Researcher: The target is a peptidase S24/S26A/S26B/S26C domain-containing protein from Aeromonadaceae.

Target sequence: MIARYKNVNLEWLATGEGPKYPGDHSVDTAIAVSKDEFDEEYALVDGYHVTVSTGHGAFNGDDTPVMRRLAFRRKWLKYRNFKPEQLKVVFAKGDSMEPTINSGDSLLINLASTRPIDGEIFVVRLGDDLYAKRIQKRWDGAIELLSDNKEYKEQVIPASELDRLAIIGQVVWIGKDVGK

Starting nanobody, numbered sequentially along the chain: QVQLVESGGGLVQPGGSLRLSCAASGSNVSTNTMGWYRQAPGKQRELVAHIAIFGLTKYADSVKGRFTISRDNAKNTVYLQMNSLKPEDTAVYYCNERRGIGSFYGELVDGGKDSWGQGTQVTVSS

Modeller: All structures and binding outcomes here are computed predictions, with nothing measured in the lab.

Researcher: Take G to F at position 102 in CDR3, where the glycine grazes target T114. Is that positive, negative or null for predicted affinity?

Modeller: Strongly negative, the predictions say. No reliable binding pose emerges, perhaps because the loop needs glycine's flexibility or lacks room for a ring.

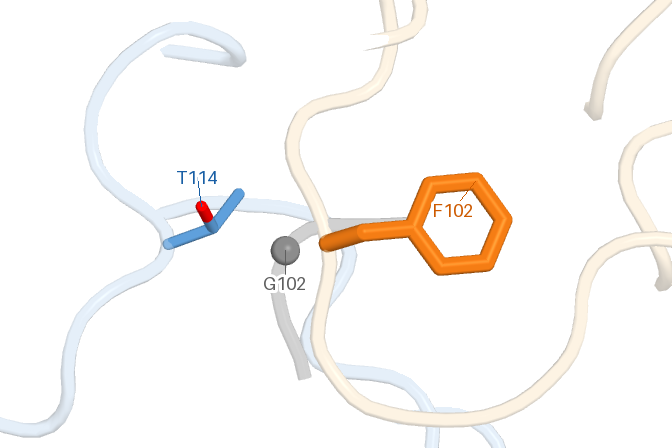
G to F at position 102 beside target T114, with the old side chain gray, the new one orange and the target blue. These views use one predicted model apiece and draw its polar contacts as dashes; only those that persist from model to model count as bonds in the text.

Researcher: Would I to P at position 101 plus F to L at position 104 outcompete the starting design? In CDR3, I101 rests against target P116 and I167, while F104 skims I167 and I168.

Modeller: Plausibly not; they are predicted to be evenly matched, so neither change stays. The proline keeps only I167, the leucine meets target L111 and I168, and binder K113 gains a salt bridge with target D163. Gains and losses may cancel.

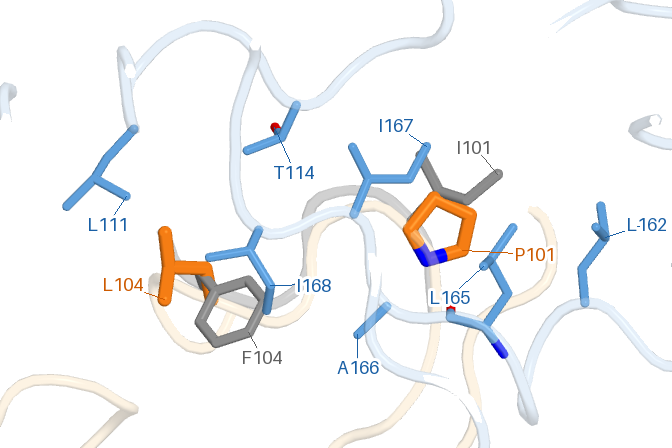
Changes at positions 101 and 104, near target L111, I167 and I168.

Researcher: Is the target predicted to be bound less tightly after G to I at position 100 and Y to H at position 105? G100 brushes target L162, D163, L165 and A166. Y105 lies against target L111, A112 and T114, hydrogen-bonding to the backbone of the first two.

Modeller: Yes, far less tightly in the prediction, with no dependable pose. Crowding at 100 or losing the tyrosine's contacts could each be responsible.

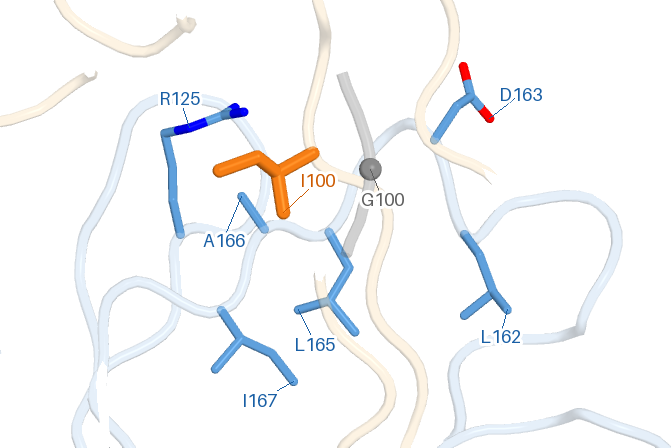
G to I at position 100, overlaid on the earlier pose near target L162, D163 and L165.

Researcher: Rate F to K at position 104 with G to W at position 111. F104 skims target I167 and I168, and G111, also in CDR3, makes a backbone hydrogen bond with target D163.

Modeller: Strongly negative, most likely, as the model cannot place this variant with confidence. Lysine may suit that greasy patch poorly, or tryptophan may distort the loop.

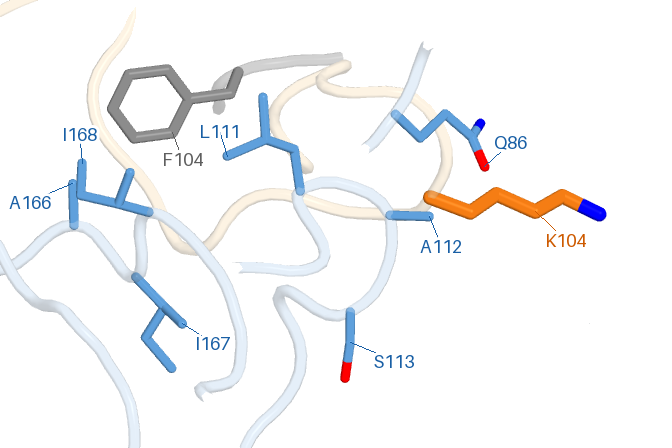
F to K at position 104, overlaid on the earlier pose near target L111, I167 and I168.

Researcher: Would L to R at position 56 beat the starting design? This CDR2 leucine lightly touches target K88 and L111.

Modeller: No, it is expected to lose heavily, with no convincing pose. A long, positive side chain may be awkward beside target K88.

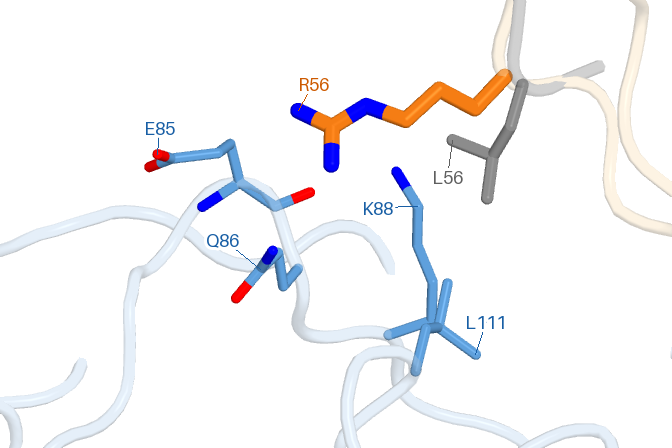
L to R at position 56, overlaid on the earlier pose near target K88 and L111.

Researcher: Does modelled binding weaken with N to I at position 28 and N to R at position 32, both in CDR1? N28 rests on target D128, and N32 hydrogen-bonds to target R125.

Modeller: No, it is predicted to tighten, and this becomes the current lead. I28 keeps the D128 contact and adds a backbone hydrogen bond. R32 lies against target R125 despite their like charges, hydrogen-bonds to the G127 backbone and forms a salt bridge with D128. That anchoring plausibly outweighs lost framework contacts with target D62 and D63, though this variant cannot separate the two changes.

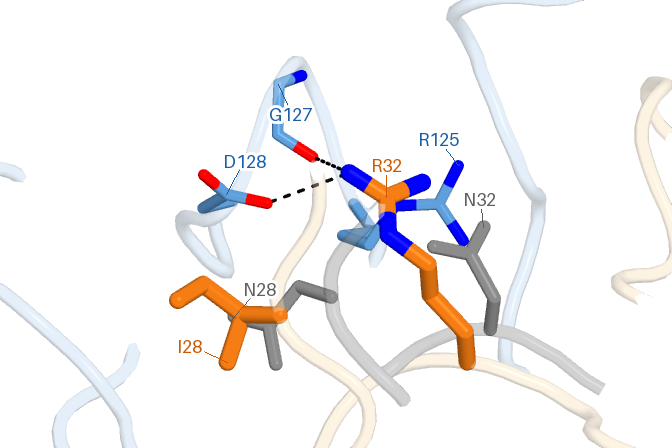
Changes at positions 28 and 32, beside target R125, G127 and D128.

Researcher: How does R to D at position 32 rate, replacing the arginine that touches target R125, G127 and D128?

Modeller: Negative, by prediction, so the arginine stays. Aspartate forms a salt bridge with R125, but the G127 and D128 contacts go, and binder I28 also lets go of D128. Holding that target loop seems to matter more than matching R125's charge.

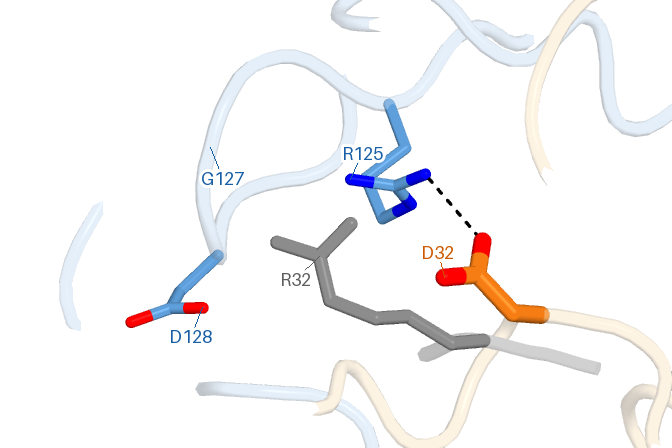
R to D at position 32, beside target R125, G127 and D128.

Researcher: Would F to Y at position 54 plus G to A at position 55 outcompete the current lead? In CDR2, F54 nestles among target Y48, K88, V90 and L111, with a backbone hydrogen bond to Y48. G55 has no lasting contact.

Modeller: No, it is predicted to lose badly, without a reliable pose. The hydroxyl may not suit that largely nonpolar site, or the turn may need its glycine.

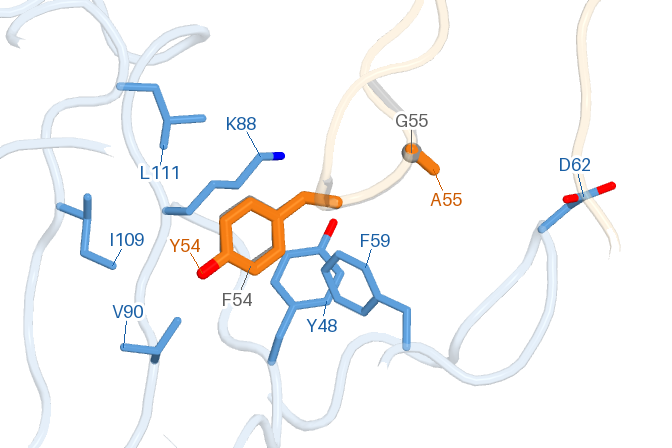
Changes at positions 54 and 55, overlaid on the earlier pose near target Y48, K88, V90 and L111.

Researcher: Is the target expected to be held less tightly after F to V at position 54 and I to M at position 101? F54 occupies that same site, and I101 now contacts target P116, L162, L165 and I167.

Modeller: Yes, much less tightly by prediction, and the pose is uncertain. Both residues stay hydrophobic, so shape presumably matters at one or both sites.

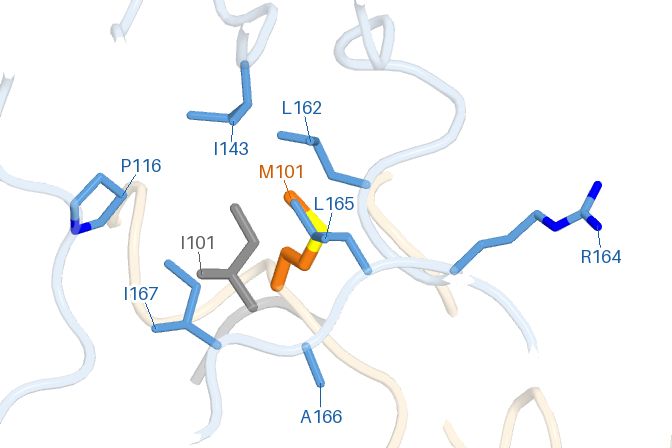
I to M at position 101, overlaid on the earlier pose near target P116, L165 and I167.

Researcher: Rate S to K at position 103, where the CDR3 serine sits against target T114.

Modeller: Strongly negative, as modelled. Lysine finds no stable partner, and binder R99 stops packing against target D163. Binder I101 and Y105 gain contacts, but the loop seems better served by a small residue here.

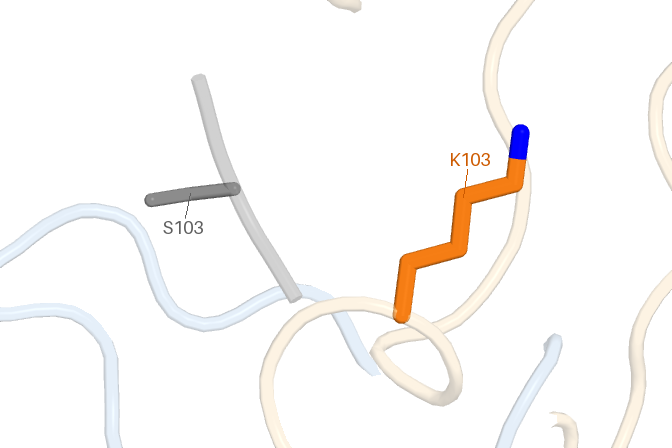
S to K at position 103, with the old binder overlaid on the new pose.

Researcher: Would L to P at position 108 beat the current lead? This CDR3 leucine makes no sustained target contact.

Modeller: Yes, it is predicted to, and it becomes the current lead. The contacts don't explain why: proline stays off the target too, and binder S30 and I53 lose some packing. It may stiffen the loop in a useful shape.

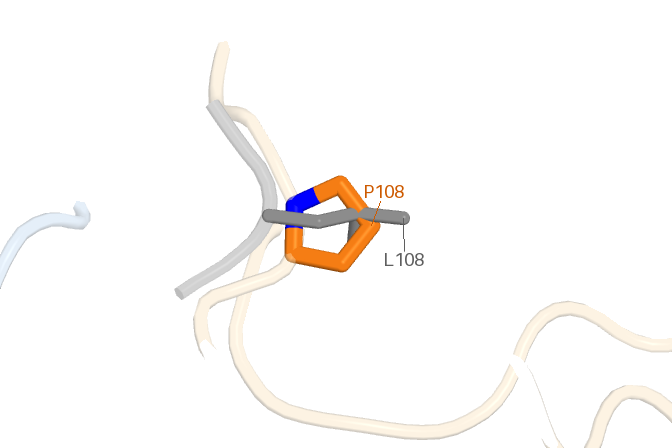
L to P at position 108, with no target residue close enough to draw.

Researcher: Will computed binding loosen after G to T at position 100? The glycine now makes a backbone hydrogen bond with target D163.

Modeller: Yes, sharply, in the prediction. The pose shifts, threonine has no steady contact, and salt bridges from binder R99 to target D163 and binder R71 to target D63 vanish. As with isoleucine earlier, a branched side chain may prevent the backbone's close approach.

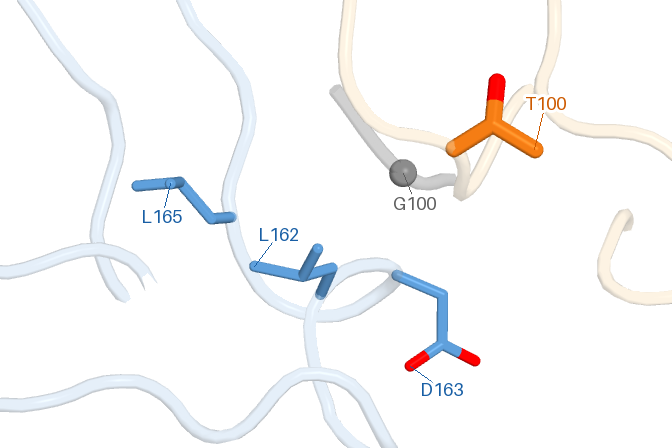
G to T at position 100, near target L162, D163 and L165.

Researcher: Rate T to I at position 31. This CDR1 threonine leans on target R125 and hydrogen-bonds to it through the backbone.

Modeller: Positive, the predictions say, making this the current lead. Isoleucine gives up that bond but covers both R125 and D128, and binder I101 gains a backbone hydrogen bond with target I167. Even charged residues have carbon stems, which a larger nonpolar side chain may cover better.

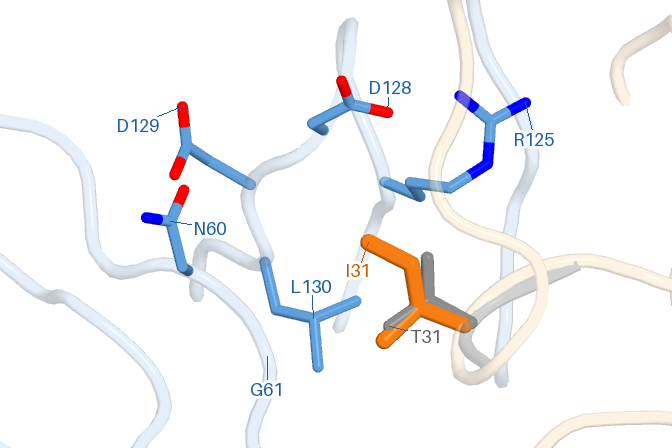
T to I at position 31, near target R125, D128 and L130.

Researcher: Would G to R at position 26 outcompete the current lead? This CDR1 glycine just reaches target D128.

Modeller: No, it is expected to lose by a wide margin. Arginine forms a salt bridge with D128, but the backbone bonds from binder I28 to D128 and binder I101 to target I167 disappear. The new ion pair apparently costs a better fit.

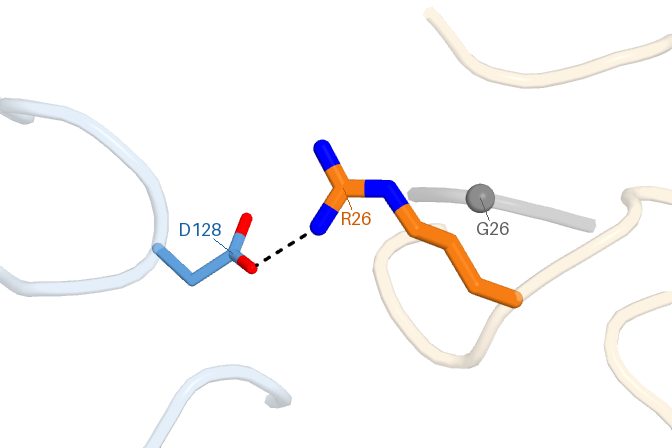
G to R at position 26 beside target D128, with the old binder overlaid on the new pose.

Researcher: Is the target predicted to be bound less tightly after L to W at position 56, where leucine grazes target K88 and L111?

Modeller: Yes, far less tightly by prediction, with no trustworthy pose. Arginine fares likewise, so bulk, more than charge alone, may be the problem.

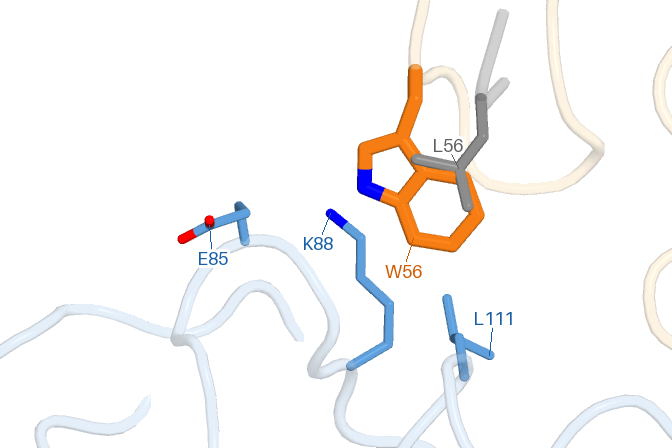
L to W at position 56, near target E85, K88 and L111.

Researcher: Rate G to I at position 26 with R to N at position 99. G26 skims target D128, while R99 in CDR3 packs and forms a salt bridge with target D163.

Modeller: Strongly negative, as computed. I26 makes no lasting contact, and N99 still touches D163 but trades the salt bridge for a hydrogen bond to target R125. Binder I28 and I101 again lose their backbone bonds, so replacing the glycine may contribute alongside the lost charge.

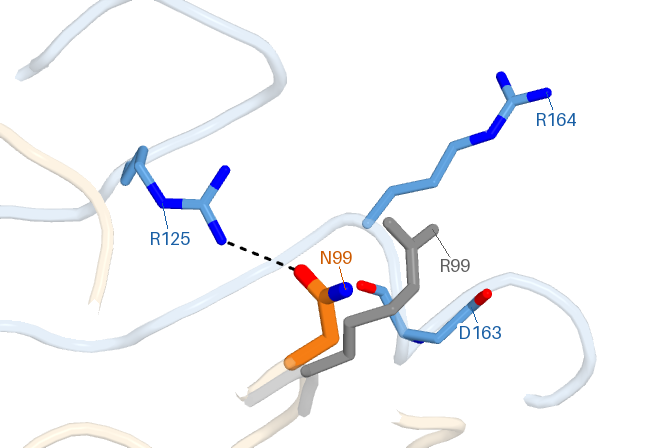
R to N at position 99, near target R125, D163 and R164.

Researcher: Would N restored in place of R at position 32 beat the current lead? The arginine contacts target R125, G127 and D128.

Modeller: No, it is predicted to lose heavily. Asparagine packs against R125 and hydrogen-bonds to it but misses G127 and D128, while binder I28, G100 and I101 lose backbone bonds. Like aspartate, it seems too short to anchor that target loop.

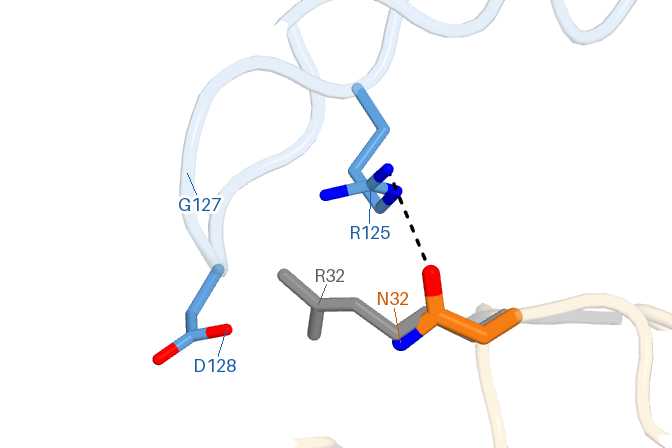
R to N at position 32, beside target R125, G127 and D128.

Researcher: Which design is best overall?

Modeller: The one carrying I28, I31, R32 and P108. It is predicted to bind far better than the start, with a confidently modelled interface.

Its sequence is: QVQLVESGGGLVQPGGSLRLSCAASGSIVSIRTMGWYRQAPGKQRELVAHIAIFGLTKYADSVKGRFTISRDNAKNTVYLQMNSLKPEDTAVYYCNERRGIGSFYGEPVDGGKDSWGQGTQVTVSS

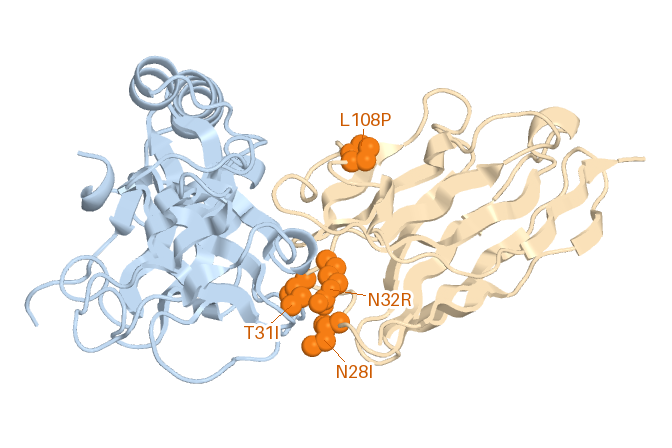
The final complex, with the target pale blue, the binder pale orange and side chains that differ from the start as orange spheres.

Researcher: What does this target want from a binder?

Modeller: In CDR1, the predictions favor arginine at 32 reaching target G127 and D128, and isoleucine at 31 covering R125 and D128. Isoleucine at 28 accompanies them, though its own contribution is unknown. In CDR2, they favor keeping F54 among target Y48, K88, V90 and L111.

In CDR3, the favored arrangement has R99 paired with target D163, G100 letting the backbone approach it, and hydrophobic residues at 101 and 104 against target I167 and I168. Proline at 108 appears to help indirectly.

The predictions argue against larger residues at binder positions 26, 56, 100, 102 and 103, short polar ones at 32, and new salt bridges that cost existing backbone hydrogen bonds.